Designing a helical binder for an RNA 2',3'-cyclic phosphodiesterase

An arginine projects from a strand of the target, offering a positive charge at its tip and a long stem to pack against. It belongs to a site rich in basic and aromatic side chains on the RNA 2',3'-cyclic phosphodiesterase of Betaproteobacteria, which we approach with a 63-residue minibinder. Every structure and binding outcome here is a model's prediction, and none comes from an assay.

Target sequence: MAAERRVFFALWPEEEIARQFDAVGRQARKTFGGRRMRRETLHLTLAFMGGIAPDRLAALCAIAGTVKLPIFDMAFDRLQCQRRKRIVWAFASMVPSGLLELADSLHTQLKSGGFRTEERPFAAHVTLLRNSRCATDAPDASLNIEWPVRDFVLAESALAPEGAHYHILERWSLGQT

Starting binder: DSELRKILKEMQGAEDFDEAERHYQRILRKIKRGDYDPEFAREVLRQADAVLDYWEMREFGAN

Co-folded model of the target and the binder:
């Protein structure tokens, strides 16, 4: 049968913002080691959908198009090393209500549309490093990345002969555009 | 098939992030210690990265 497509909804940073996350990851690697995430793959996941039958992608996009919410600003201010997961991520200690509303709206609408969604608490993070080591006495570091969020995307994680690739399948503007 | 592909297959069968991460570490150790063709090793590692991306998104990114 037709292969499922691995998709997720995300905030995808424009180049200038991605460069800032990448720079933080480069500095963090000096402390925590590990492997840096490629700059073109940096993102904040809104809703993980998993494997979706190709003939259901139009329904996903139709649901996302019903989301009408304002733009908002993110401020990433904390860098955390997750000891058990061996991941270093940037996160926002003050999560804006706009982000929570966007994530909740997507979750609610997708569930009403018959799609499976995860029931875990939302965490606003961008993964910078994996395979890292967290010292038991290492403090969290601070950072300052401002991200004016104006849209969200449906992205696909596809395997190709040269490895995993992310493709943006669709994009929706927030606010009046 | 190579030992790297066997470990990758085991990793693809993982049932959570922690299991997938353990296999990822095995792959990294084999690449570091082995005499694998560099292009082959990079291909295996890219596929392993995709498996970790899946579990990270599933366990940490969903609402």
């Amino acid at each position: 049968m037709a292969a499922e497509r691995r998709v997720f909804f995300a905030l995808w940073p424009e180049e200038e913002i991605a460069r800032q996350f990448d720079a933080v990851g480069r500095q963090a690697r000096k402390t925590f080691g590990g492997r840096r995430m490629r700059r073109e793959t940096l993102h904040l996941t809104l809703a993980f959908m998993g494997g979706i039958a190709p003939d259901r992608l139009a329904a996903l996009c139709a649901i996302a198009g019903t989301v009408k919410l304002p733009i908002f600003d993110m401020a990433f201010d904390r860098l955390q090393c997750q000891r058990r997961k061996r991941i270093v991520w940037a996160f926002a200690s003050m999560v804006p209500s706009g982000l929570l509303e966007l994530a909740d709206s997507l979750h609610t609408q997708l569930k009403s549309g018959g799609f499976r969604t995860e029931e875990r608490p939302f965490a606003a993070h961008v993964t910078l490093l994996r395979n890292s080591r967290c010292a038991t006495d290492a403090p969290d570091a601070s950072l300052n990345i401002e991200w004016p969020v104006r849209d969200f995307v449906l992205a696909e994680s596809a395997l190709a002969p040269e490895g995993a690739h992310y493709h943006i399948l669709e994009r929706w503007s927030l606010g009046q555009t | 098939d190579s030992e790297l592909r066997k470990i990758l297959k085991e990793m693809q069968g993982a049932e959570d992030f922690d299991e997938a991460e353990r296999h990822y570490q095995r792959i990294l150790r084999k690449i570091k210690r082995g005499d694998y063709d560099p292009e082959f090793a990079r291909e295996v590692l890219r596929q392993a990265d995709a498996v970790l991306d899946y579990w990270e998104m599933r366990e940490f990114g969903a609402n």

That arginine is target R130, and it forms salt bridges with D49, D53 and E56 on the binder's third helix. Further along this helix, Y54 and M57 rest on target F48, while F17 on the second helix lies against target K85 and I87. Each design is compared with the baseline, the best binder so far, and mutations are always in the binder.

Carrying N63->Y, the binder is predicted to hold the target about as strongly as the baseline does. The terminal asparagine packs on target F122, and the larger tyrosine also reaches R120 and P121, while binder D18 loses its salt bridge to target K85. The extra surface brings no net gain, so N63 stays.

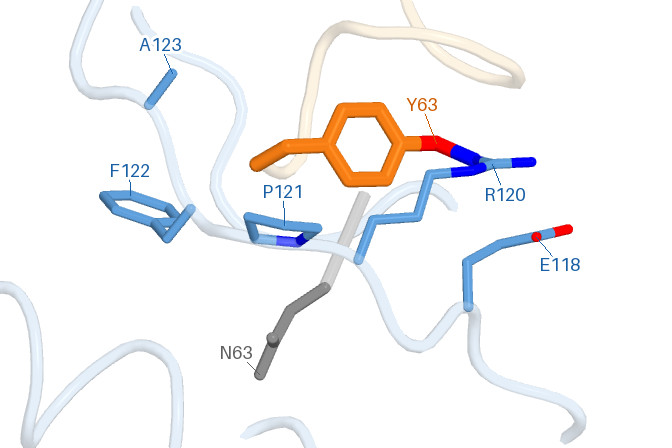
N63->Y near target R120, P121 and F122, with the old binder laid onto the new pose, the old side chain gray, the new one orange and target residues blue. Throughout, dashed lines are the polar contacts of just the one model drawn; the text follows the consensus of the predictions, so the two can differ.

For the M57->E variant, predicted binding persists at about the same strength. Methionine packs on target F8 and F48. Glutamate keeps those neighbors and hydrogen bonds to target H43 and T45, which may offset the cost of taking a charge out of water. Elsewhere, binder D53 gains a salt bridge to target R35, but F17 and D18 lose their contacts around target K85. We keep methionine.

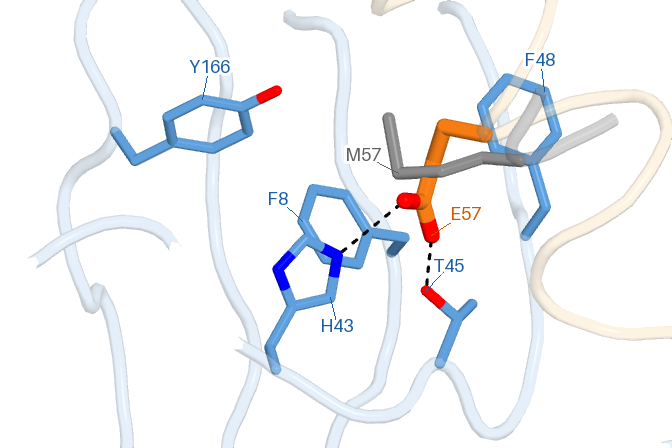
M57->E among target F8, H43, T45 and F48.

With E59->P, predicted affinity falls below the baseline. Glutamate makes a backbone hydrogen bond to target R120, whereas the proline variant cannot be placed on the target with confidence. Proline lacks an amide hydrogen and may distort the end of the third helix, though without a reliable structure this is only a guess. The mutation is dropped.

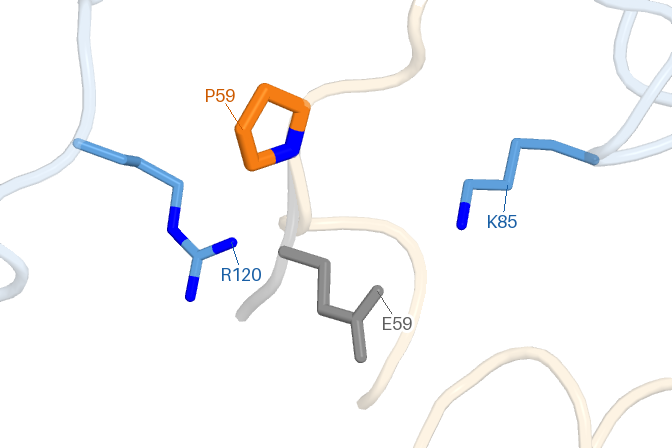
E59->P near target K85 and R120, with the variant laid onto the earlier design's pose.

It seems that Y54->F is inconsequential for predicted binding. Both rings pack on target R6 and F48, suggesting that the hydroxyl adds little, and tyrosine stays. Binder E59 also loses its backbone bond to target R120 without evident cost, so that bond alone is unlikely to explain the proline result.

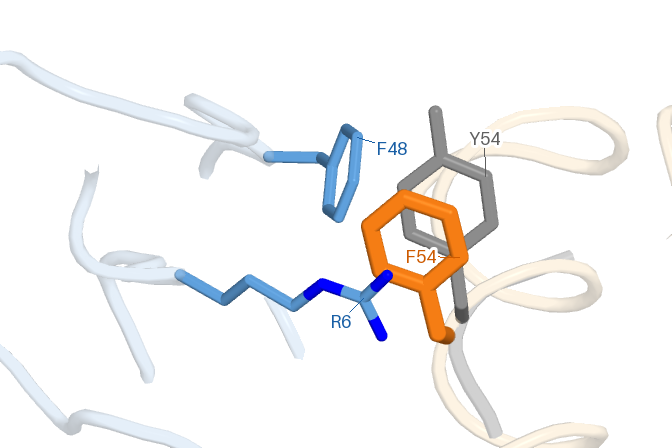
Y54->F against target R6 and F48.

With L45->M, the modelled interaction matches that of the baseline. Leucine and methionine both pack on target R35, and either can plausibly cover the nonpolar stem of an arginine. Binder N63 leaves target F122, with no apparent penalty. Leucine is retained.

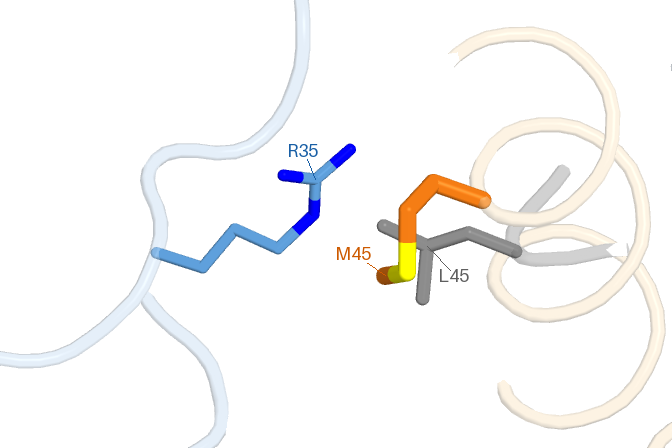
L45->M beside target R35.

For the F17->Y variant, the expected strength of binding holds steady. The ring still lies on target K85 and I87, and tyrosine adds a hydrogen bond to the K85 backbone, while binder R46 and N63 lose some packing. The new bond may do little more than replace one to water, and phenylalanine stays.

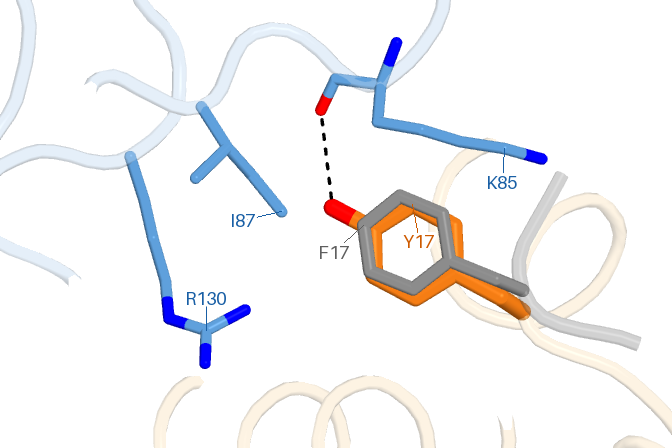
F17->Y with target K85, I87 and R130.

D1->M raises predicted affinity above the baseline. Neither residue makes steady contact with the target at the binder's first position, and the only other change is that binder R46 stops packing on target G163. The contacts do not explain the gain. M1 is carried forward into the new baseline.

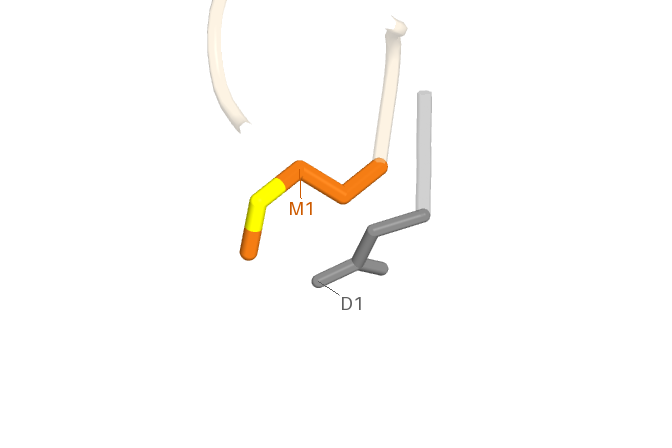
D1->M, with no target residue close enough to be drawn.

Placed in this baseline, A62->N seems neutral for predicted binding. Alanine only grazes the target around T45 to F48, P121 and F122, and asparagine only brushes R120 to A123. Neither finds a firm partner, and alanine remains.

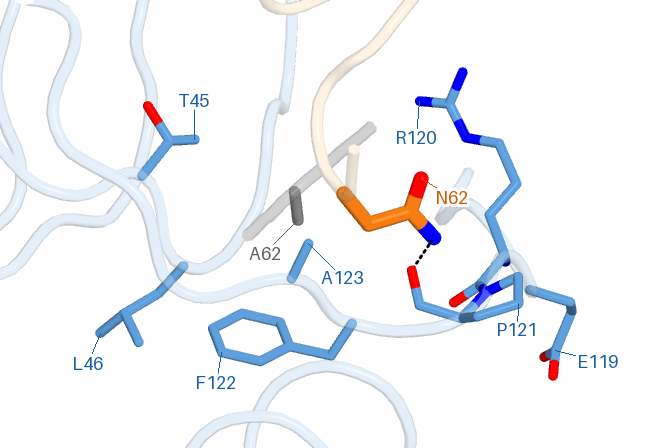
A62->N near target T45, L46 and R120 to A123.

Carrying G61->L, the binder forms a weaker predicted interaction than the baseline. Glycine scarcely reaches target R120, whereas leucine packs on both T45 and R120. Binder E59 gains a salt bridge to target K85, and binder F17 leaves target I87. Added contact does not help here, perhaps because the helix end needs glycine's small size or backbone freedom. G61 stays.

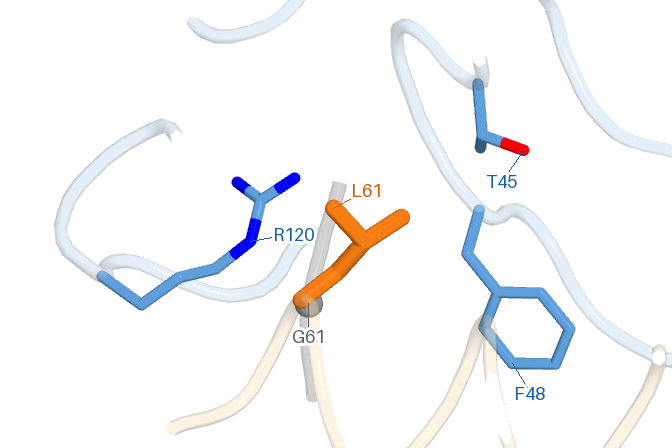
G61->L with target T45, F48 and R120.

For the Q47->N variant, predicted binding grows much stronger. Glutamine merely packs on target G163. Asparagine, shorter by one methylene, packs on L159 as well and hydrogen bonds to the backbone of target A160 and A164. Binder R46 regains target G163, and binder A50 settles on target Y166. The shorter side chain probably sets its amide at just the right distance from this loop and lets the helix sit snugly. N47 joins M1 in the baseline.

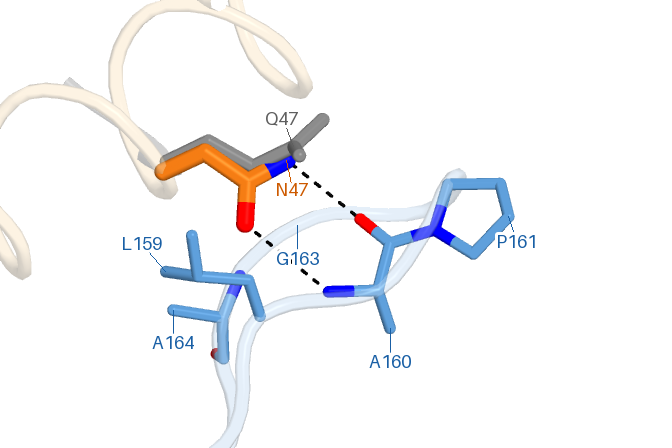
Q47->N at the target loop containing L159, A160, G163 and A164.

Q25->F lowers predicted affinity by a large margin. Glutamine hydrogen bonds to target N131, which phenylalanine cannot do, and the ring packs on target R86 instead. Binder F17, L52 and E56 lose packing on target K85, R130 and I87 respectively, although D49 and A62 gain some. Both the missing bond and a disturbed fit may contribute, and we keep glutamine.

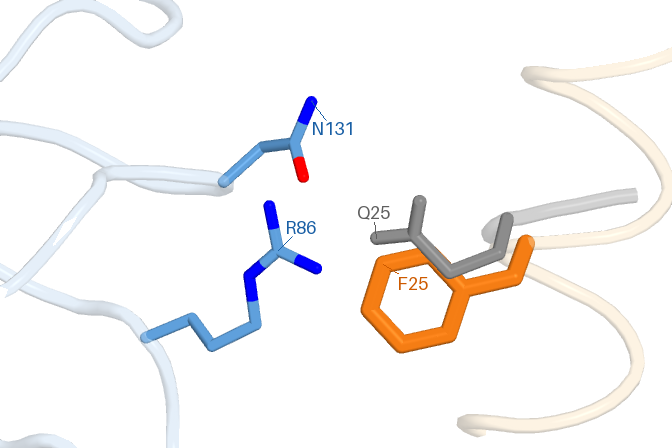
Q25->F with target R86 and N131.

It appears that R33->E makes little difference to predicted binding. Neither side chain has a steady partner on the target, and the only new contact is between binder A62 and target F122. Even with a basic site, a charge reversal away from the interface need not matter. Arginine stays.

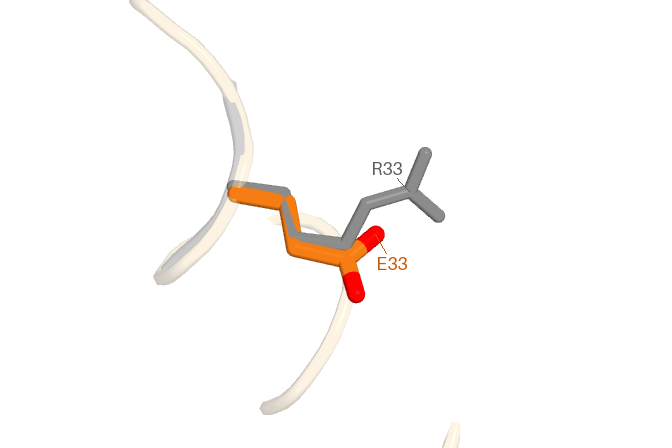
R33->E, with no target residue near enough to show.

With L28->M, the binder's computed hold on the target equals that of the baseline. Leucine packs on target N131, while methionine lies on target R35. Around that arginine, binder Y24 loses its hydrogen bond, D49 gains packing and R46 brings a like charge close. These changes seem to balance, and leucine is kept.

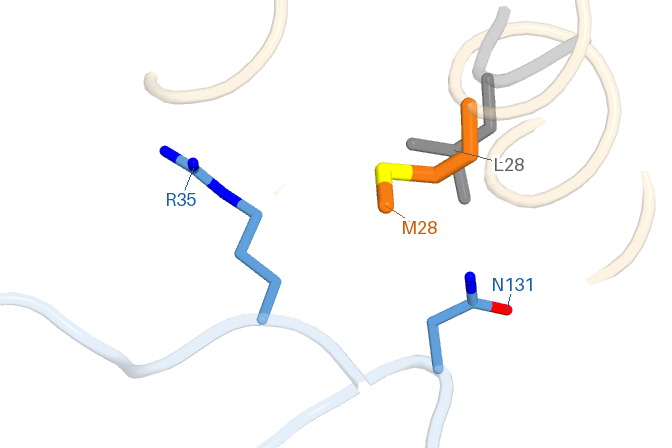
L28->M with target R35 and N131.

For A62->N, now tried with N47 present, predicted binding strength is about unchanged. Alanine has no steady contact in this baseline. Asparagine hydrogen bonds to the backbone of target T45 and packs on F122, and binder G61 gains a backbone bond to target R120. Bonds so near a chain end may be too easily broken to count, and alanine again stays.

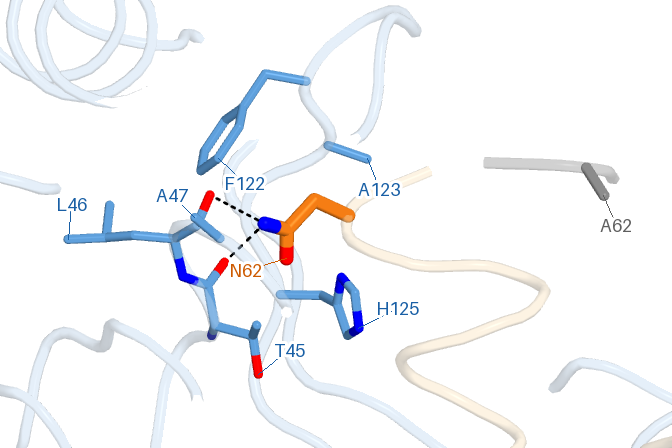
A62->N near target T45 and F122, with the old binder laid onto the new pose.

F60->L leaves predicted affinity level with the baseline. Phenylalanine, which packed on target K85, I87 and W89 in the starting design, by now only skims W89, P121, A123 and H125. Leucine packs on target K85. So loosely seated a ring seems replaceable, but the swap gains nothing and is not kept.

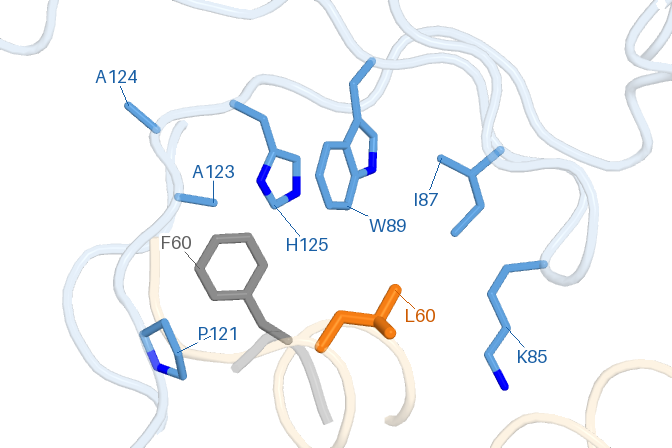
F60->L among target K85, W89, P121, A123 and H125.

N47->K appears strongly unfavorable to predicted binding. Lysine still packs on target L159 but gives up G163 and asparagine's hydrogen bonds to the A160 and A164 backbone. Binder Q12, E43 and A50 also come away from target L159, E162 and Y166 respectively. Glutamine and lysine are both longer than asparagine and both miss those bonds, which suggests that this loop suits a short amide. N47 remains.

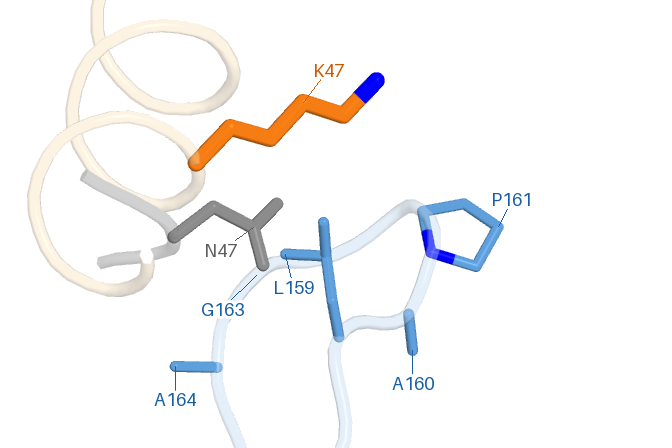
N47->K beside target L159, A160, G163 and A164.

Carrying F17->L, the binder is expected to bind more weakly than the baseline. Phenylalanine packs on target K85 and I87, but leucine makes no steady contact. Binder D18 loses a salt bridge to target R84, and E56 loses target I87 and H125, although D49 gains packing on target R130. Since tyrosine was tolerated, the position probably needs the reach and flat face of a ring. F17 stays.

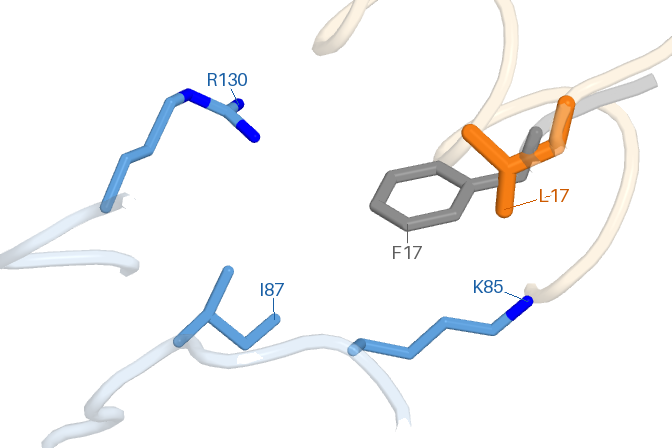
F17->L near target K85, I87 and R130.

For the E43->R variant, predicted binding stays much as it is. Both side chains pack on target E162. We might expect arginine to pair with that acid, but no salt bridge forms in the model, and glutamate is retained.

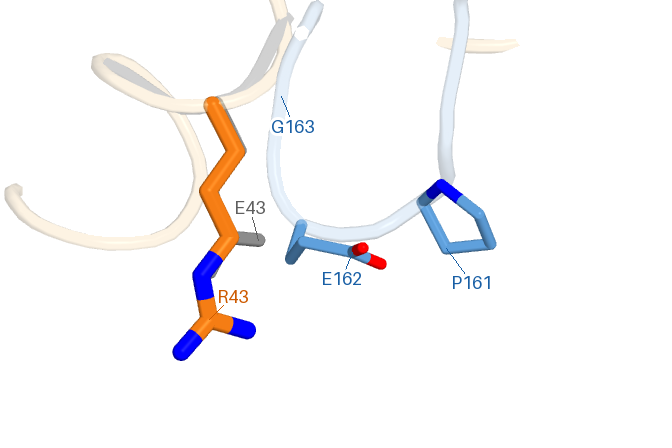
E43->R beside target P161, E162 and G163.

The best design overall carries D1->M/Q47->N. It is predicted to bind far better than the starting binder, and its interface is modelled with confidence.

Final binder: MSELRKILKEMQGAEDFDEAERHYQRILRKIKRGDYDPEFAREVLRNADAVLDYWEMREFGAN

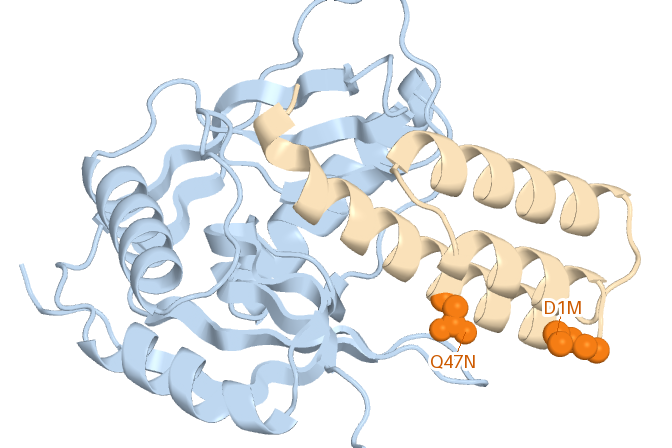
The whole final complex, with the target pale blue, the binder pale orange and the side chains that differ from the start as orange spheres.

The predictions favor a short amide at binder position 47 to bond with the backbone of target A160 and A164, glutamine at 25 to pair with target N131, and an aromatic ring at 17 against target K85 and I87. They also favor methionine over aspartate at position 1, for no visible reason. In the final model, binder D49 pairs with target R35, and D53 and E56 with target R130, though these acids are never mutated and their importance is untested. Beside target F48, binder position 54 accepts either tyrosine or phenylalanine, and 57 takes methionine or glutamate. Positions 28, 43, 45, 60, 62 and 63 tolerate the substitutions tried without benefiting. The choices that the predictions disfavor are a longer side chain at 47, phenylalanine at 25, leucine at 17 or 61, and proline at 59.